# Fitting a minibinder to a DUF2271 domain-containing protein

The surface that this minibinder covered on its target, a DUF2271 domain-containing protein, changed character from end to end. Arginines from a helix and a nearby strand formed a positively charged patch, which gave way to a more hydrophobic stretch of strands bordered by loops.

Target sequence: MRVKRPTLFAAAAGAAAVPAAANAAELAVSVEIPKLAVAEYHRPYVALWIEGPDQVAVKTLAVWYDVKLKNREGTTWLKDMRTWWRKAGRSLALPADGVSGPTKAPGKHQVVFGAREMAGVKPGQYVLAVEAAREVGGREVVRVPFTWPPKGAARPASASGASELGAVTVTAKP

Starting binder, 63 residues long: QHDYDYSLAELIDILMKLLRKYAAAREKVAASGGGDEELVDELSDTAQAIDVVLFFIREALNQ

Here is the predicted structure of the unmutated complex.
């Protein structure tokens, strides 16, 4: 039996009425890149992007790849982040200031996105998606929900990967 | 008014059952050794979508 009312909740964004707070709001993201005991280790390419709850891409916030390689060779491997590439990456011109950066060593990495980076993100319910792809290795996507702009006191949300990513924590700060 | 509470609790239960089924299916396909990577991706994306819906339902209940 096919029930199924459309999910009443999927499109419902709480009406946020805090315009001044939206201008000061920041999205703080912590991404853990685990230390892997593998024979051939390479730092992952990582993409951070915003999706709606329907997994339609809204905006790419950061891409960590080999920006230093000549003739844009670093961009050749971007398609290994298959989810990001399909949803957003192939239409994005890289390198791009404020988005492009180098790969990161194992550890926890914090990045903060302010008014400039969050420009154009309308009030609503979102997901911060993180994809890591490692040369001669695995690939993984972690998704963490958040509401933008934040309502009231900041509250972190987290999810963890099982292989190529550790904990990913997202905090929308007023 | 229990109608909203009952419906949301029932929806949470249904979504939790679906989440467990998708997570188990993903593990089965991944463990097959030559598994369809695209299928693993689709199952993972779907499980994460269910998780996201559960998060926002629970957030609404706590307001």
């Amino acid at each position: 039996m096919r029930v199924k009312r459309p999910t009443l909740f999927a499109a419902a964004a709480g009406a946020a009425a805090v315009p001044a707070a939206a201008n000061a709001a920041e999205l703080a993201v912590s991404v853990e890149i685990p230390k892997l005991a593998v024979a051939e280790y390479h730092r992952p390419y990582v993409a951070l992007w915003i999706e709606g709850p329907d997994q339609v891409a809204v905006k790419t916030l950061a891409v960590w790849y080999d920006v230093k390689l000549k003739n844009r060779e670093g961009t050749t491997w971007l398609k290994d982040m298959r989810t990001w590439w399909r949803k957003a990456g192939r239409s994005l011109a890289l390198p791009a200031d404020g988005v492009s950066g180098p790969t990161k060593a194992p550890g926890k990495h914090q990045v903060v996105f302010g008014a400039r980076e969050m420009a154009g993100v309308k009030p609503g319910q979102y997901v911060l998606a993180v994809e890591a792809a490692r040369e001669v290795g695995g690939r993984e996507v972690v998704r963490v929900p958040f509401t933008w702009p934040p309502k009231g006191a900041a509250r972190p949300a987290s999810a963890s990967g099982a292989s190529e990513l550790g904990a990913v924590t997202v905090t929308a700060k007023p | 008014q229990h109608d909203y509470d009952y419906s949301l609790a029932e929806l949470i239960d249904i979504l939790m059952k679906l989440l467990r089924k998708y997570a188990a299916a993903r593990e089965k396909v991944a463990a097959s050794g030559g598994g369809d990577e695209e299928l693993v991706d689709e199952l993972s994306d779907t499980a994460q979508a269910i998780d996201v819906v559960l998060f926002f339902i629970r957030e609404a209940l706590n307001q």

The binder's second helix lay along this surface. Its acidic E37, D41 and D45 formed salt bridges with the target's arginines, its Q48 hydrogen-bonded to a strand, and its V52, F55 and F56 gathered around target P145.

Each variant was compared with the parent sequence, meaning the best design up to that point. All structures and binding changes came from a computational prediction of the interface, and none was measured.

## The aromatic end of the helix

The first variant, F55->M/E59->Y, replaced a ring that rested on target P145 and A157, along with a glutamate that grazed target T147. It was predicted to weaken binding severely. The binder could no longer be placed reliably, so there were no new contacts to interpret, and neither mutation could be blamed alone.

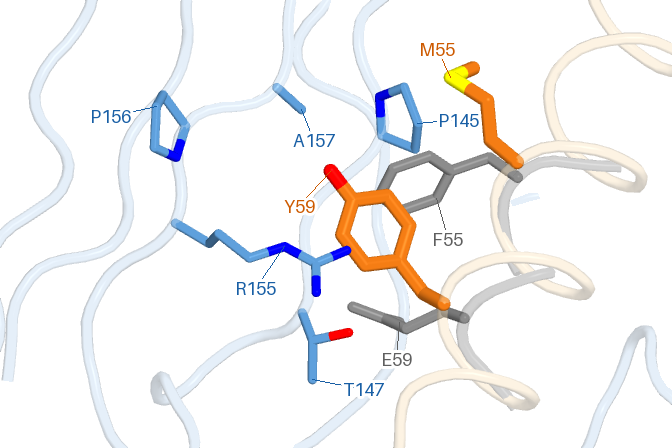
F55->M/E59->Y overlaid on the parent's pose near target P145, T147 and A157, with old side chains gray, new ones orange and target residues blue. Dashes in these pictures mark polar contacts in a single prediction; the text counts only contacts that most of the models share.

F56->M changed the neighboring ring, which lay against target Q125, P145 and F146. Computed binding fell sharply, again leaving no trustworthy pose. Methionine is hydrophobic too, so the site probably depended on the broad, rigid shape of phenylalanine.

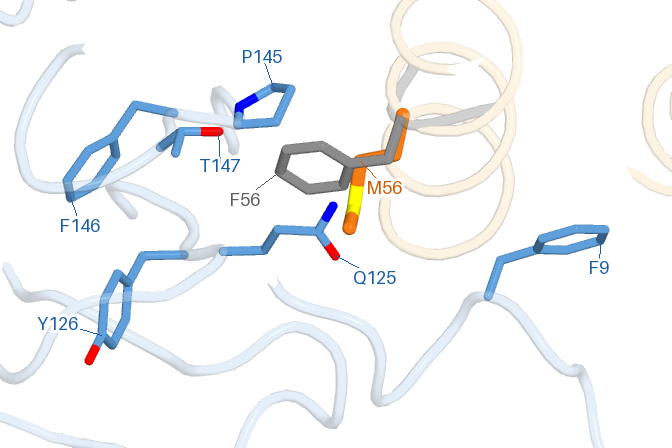
F56->M overlaid on the parent's pose, beside target Q125, P145 and F146.

## Along the helix, in and out of contact

E38->W/D45->Q altered one position with no persistent target contact and another, D45, that formed a salt bridge with target R143 and a backbone hydrogen bond to target Q55. The pair was expected to reduce affinity. Binder Q45 kept the hydrogen bond but lost the salt bridge, while W38 found no steady partner. The missing charge at 45 was a plausible cause, though the tryptophan may have contributed.

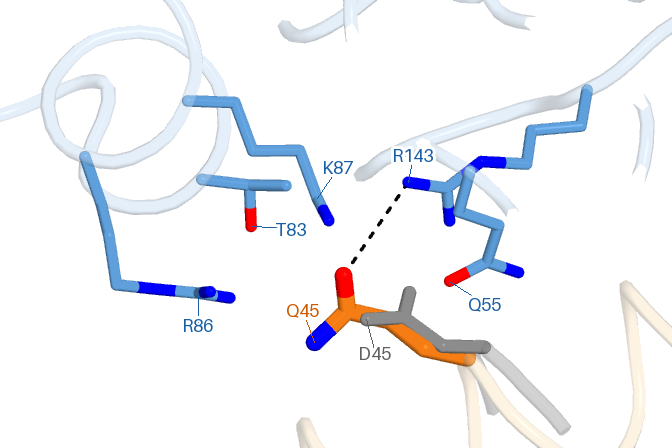
D45->Q with target Q55, R86 and R143.

L54->K put a charge in place of a leucine that made no lasting contact with the target. It was predicted to strengthen binding, and the variant became the parent sequence. The lysine had no steady contact either, but the pose shifted. Y4, in the binder's N-terminal loop, now lay against target G52 and P53 and formed a backbone-to-backbone hydrogen bond with target Q125. That added surface may have supplied the gain, although the contacts did not reveal how the lysine brought it about.

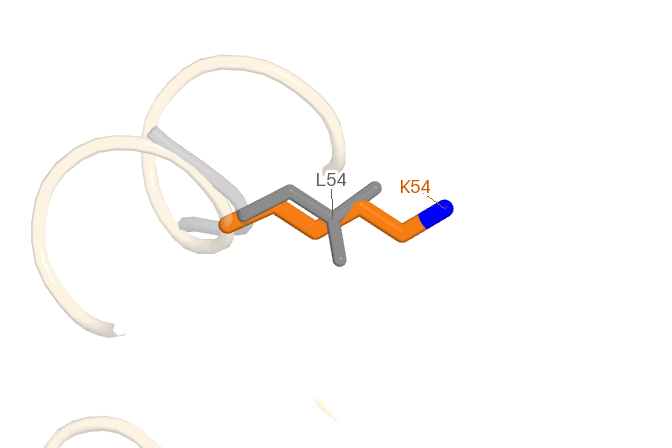
L54->K, with no target residue near enough to be drawn.

## The N-terminal loop and the hydrophobic patch

In the new parent sequence, Y6 touched target P53 and made a backbone hydrogen bond to target Q125, while V52 sat against target P53, V127 and P145. Y6->F/V52->S left computed binding about where it was. F6 preserved the tyrosine's contacts, suggesting that the hydroxyl was dispensable, but S52 only brushed the patch. New contacts may have compensated: binder L18 and K21 reached target Q55, and binder V53 met target P53.

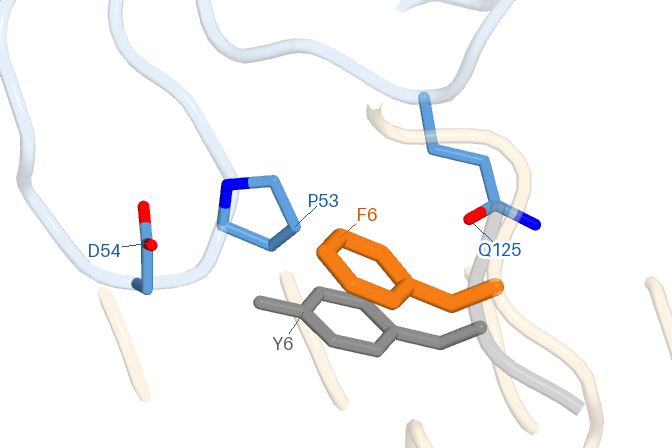
Y6->F beside target P53, D54 and Q125.

Y4->Q removed a ring that nestled among target G52, P53, D54 and Y126, from a residue that also hydrogen-bonded to D54 and the Q125 backbone. The mutation was expected to hurt binding. Q4 gave up those contacts and settled against target K122 and P123, while binder D45 gained a hydrogen bond to target T83. Glutamine apparently could not fill the space that had held the ring.

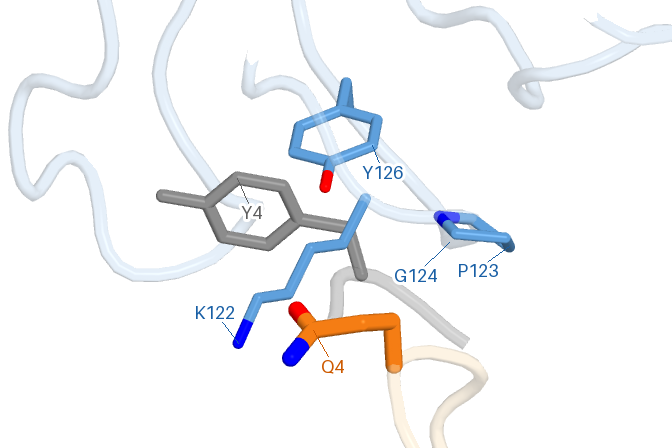
Y4->Q near target K122, P123 and Y126, with the parent binder overlaid on the new pose.

Back on the helix, F55->L exchanged the ring on target P145 for a smaller, branched side chain. Computed binding went down. Leucine still reached P145, but binder F56 lost its contact with target F146, so F55 may have helped to position its neighbor.

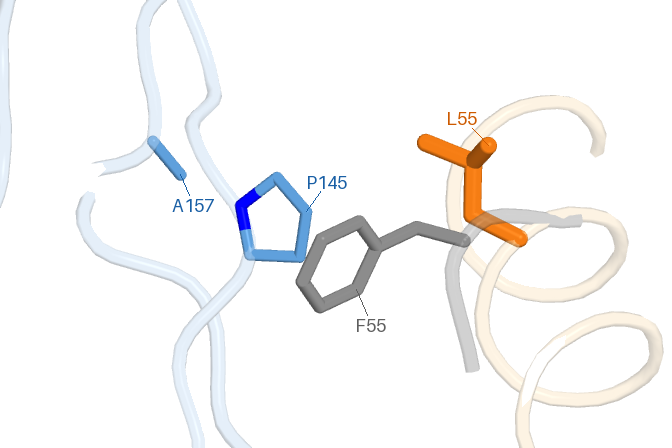
F55->L with target P145 and A157.

V52->I added a carbon to the valine lying on target P53, V127 and P145. Predicted affinity was essentially unchanged, and valine stayed. Isoleucine kept V127 and P145 while trading P53 for target R143 and V144, in what looked like an even exchange.

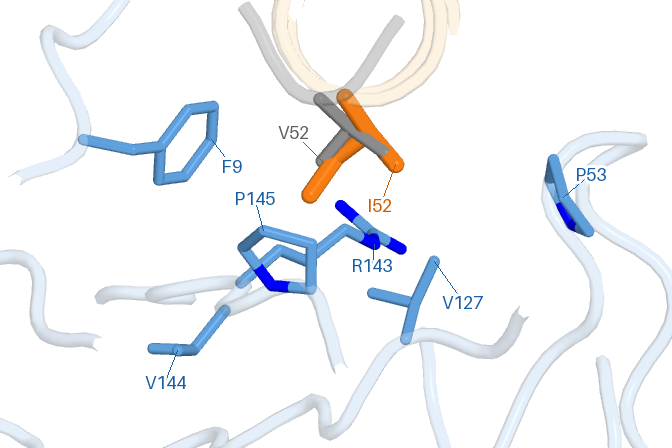
V52->I among target P53, V127, R143, V144 and P145.

## The loop and the polar contacts of the helix

Y4->D/D41->S changed both the tyrosine lodged by target P53 and Y126 and the aspartate that formed salt bridges with target R82 and R139. It was expected to reduce affinity greatly. D4 only skimmed target residues 122 to 125, and S41 was left with a hydrogen bond to R139. The pose shifted, bringing binder H2 and D5 onto the target while E37 lost its packing against R82. Loosening both ends of the interface together may explain the size of the drop.

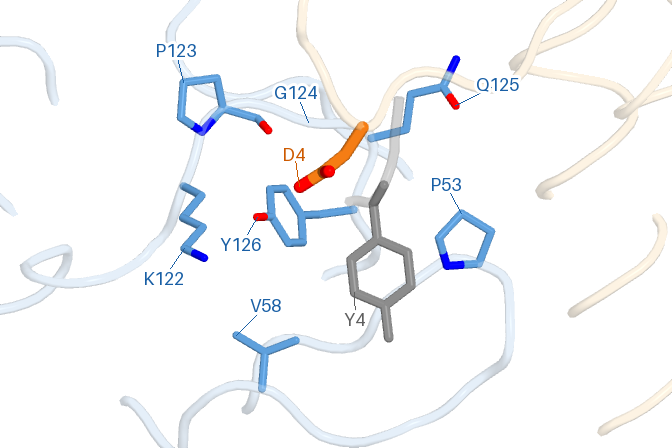
Y4->D with target P53 and the stretch from K122 to Y126.

Y4->T/Y6->N swapped both loop tyrosines, each of which touched target P53, for small polar residues. This was predicted to weaken binding. In a shifted pose, T4 hydrogen-bonded to the backbone of target P123, and N6 kept the backbone bond to target Q125 and added further hydrogen bonding there. Neither covered P53, which suggested that polar contacts were a poor substitute for rings against proline.

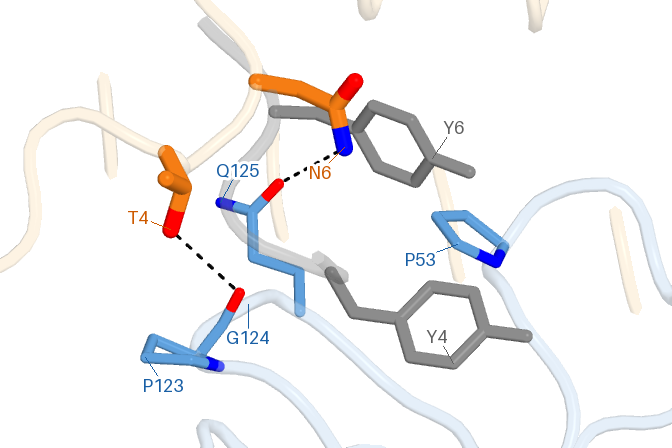
Y4->T/Y6->N near target P53, P123 and Q125, with the parent binder overlaid on the new pose.

Y4->F/Q48->N took the hydroxyl from the tyrosine that hydrogen-bonded to target D54, and shortened the glutamine that bonded to target R143 and the V141 backbone. Computed binding declined. F4 stayed against target G52, P53 and Y126 but lost the D54 bond. N48 still touched R143 without its hydrogen bonds, probably for lack of reach, and binder V52 came away from target P145. Either mutation could have been responsible.

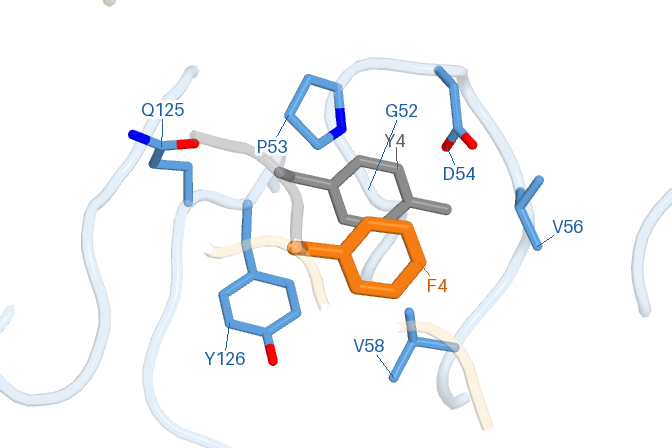
Y4->F among target G52, P53, D54, V56, V58 and Y126.

Y6->E/E37->N replaced a ring on target P53 and a glutamate that formed a salt bridge with target R82. The combination was expected to hurt affinity. E6 retained only its backbone bond to target Q125, and N37 touched R82 without pairing charges, while binder D45 gained a hydrogen bond to target T83. Uncovering P53 was a possible cause, though the two mutations were not tested separately.

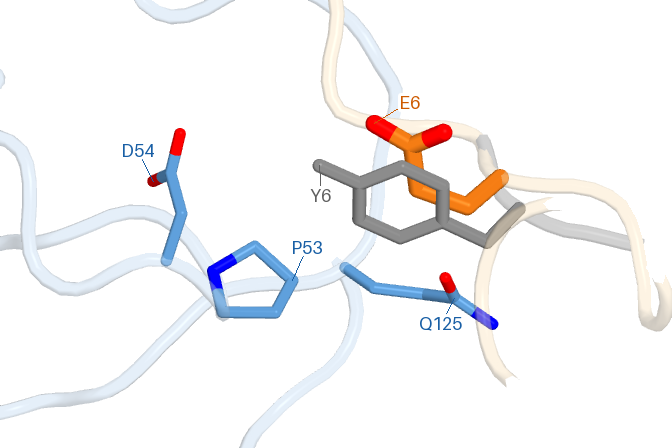
Y6->E beside target P53, D54 and Q125.

## The two ends of the interface

E37->D/A60->K shortened the same glutamate at target R82 and replaced an alanine that had no regular target contact. It was expected to enhance affinity, and both mutations joined K54 in the parent sequence. D37 rested against R82 without the salt bridge, so that bridge was evidently not essential. K60 only grazed target Q125, but neighboring binder E59 gained a hydrogen bond to target T147. That bond may have helped, though neither mutation could be credited alone.

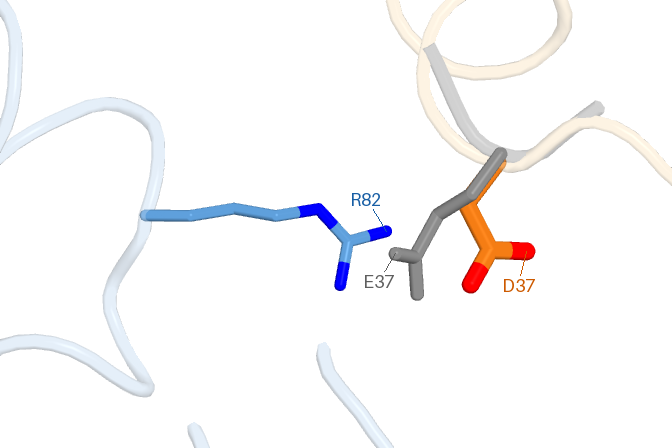
E37->D next to target R82.

Y4->K/F55->Y put lysine in place of the ring between the target's G52 to D54 loop and Y126, and added a hydroxyl to the ring on target P145. It was predicted to weaken binding. Y55 still met P145. K4 touched target G124 and Y126 and kept the backbone bond to Q125, but lost hold of the loop around P53, making position 4 the likelier source of the decline.

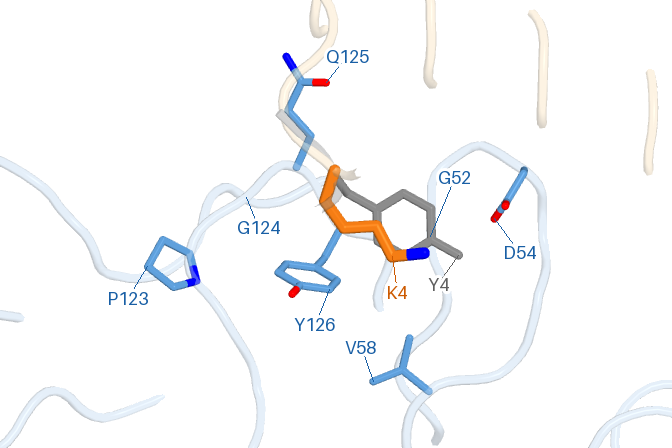
Y4->K with target G52, D54, G124, Q125 and Y126.

## Around the target's central contacts

D45->E lengthened the acid paired with target R143. Computed binding held roughly steady, and the mutation was not kept. E45 preserved the backbone bond to target Q55, hydrogen-bonded to target T83 and moved its salt bridge to target R86. With several arginines nearby, an acid seemed able to change partners at little cost, an option the earlier neutral glutamine lacked.

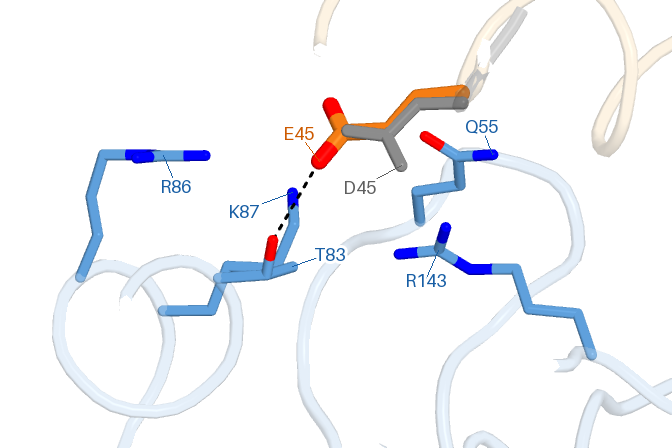
D45->E among target Q55, T83, R86 and R143.

Y6->L/V52->I changed two residues that touched target P53, with the valine also lying on V127 and P145. It was expected to make little difference to affinity, so the parent sequence stood. L6 kept P53 and the backbone bond to target Q125, suggesting that a nonaromatic hydrophobe could serve here, and I52 met target V127, R143 and P145. As the pose shifted, gains at binder D45 and A49 may have offset losses at Y4 and E59.

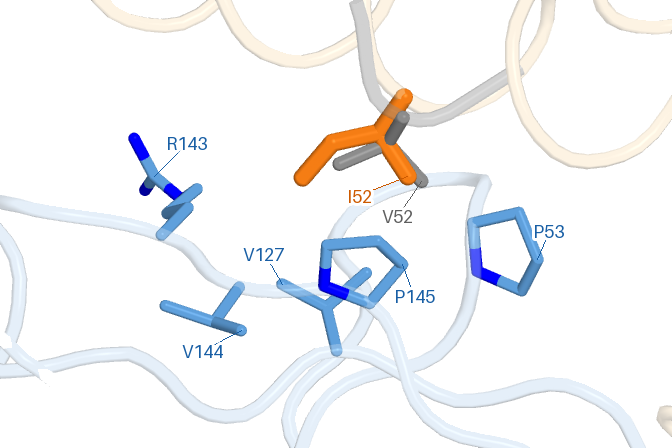
V52->I with target P53, V127, R143 and P145.

## What the target wants from a binder

The best design carried E37->D/L54->K/A60->K. It had a confidently modelled interface and was predicted to bind far more strongly than the starting design.

Final sequence: QHDYDYSLAELIDILMKLLRKYAAAREKVAASGGGDDELVDELSDTAQAIDVVKFFIREKLNQ

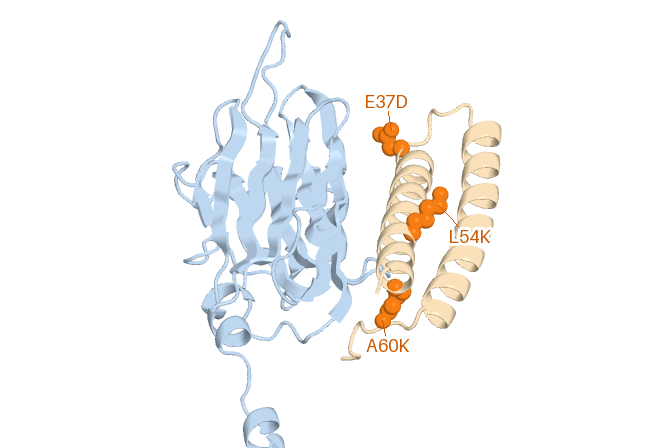
The final complex, with the target pale blue, the binder pale orange and side chains that differ from the start as orange spheres.

The retained mutations made little direct contact, and the interface rested mainly on residues present from the start. On the hydrophobic strands, the predictions favored phenylalanine at binder positions 55 and 56, around target P145. Position 52 was more forgiving, accepting isoleucine and, in one paired variant, serine.

At the arginine patch, they favored acids at binder positions 41 and 45, with either aspartate or glutamate at 45, and a glutamine at 48 long enough to reach the target's V141 backbone. Much of that evidence came from paired mutations. A salt bridge from position 37 appeared optional.

In the binder's loop, the predictions favored tyrosine at 4, where every variant with a replacement lowered computed binding, and an aromatic residue or leucine at 6 to cover target P53. They argued against replacing those loop rings with small polar or charged side chains, neutralizing the acids at 41 and 45, or trading the helix's phenylalanines for aliphatic residues, above all at position 56.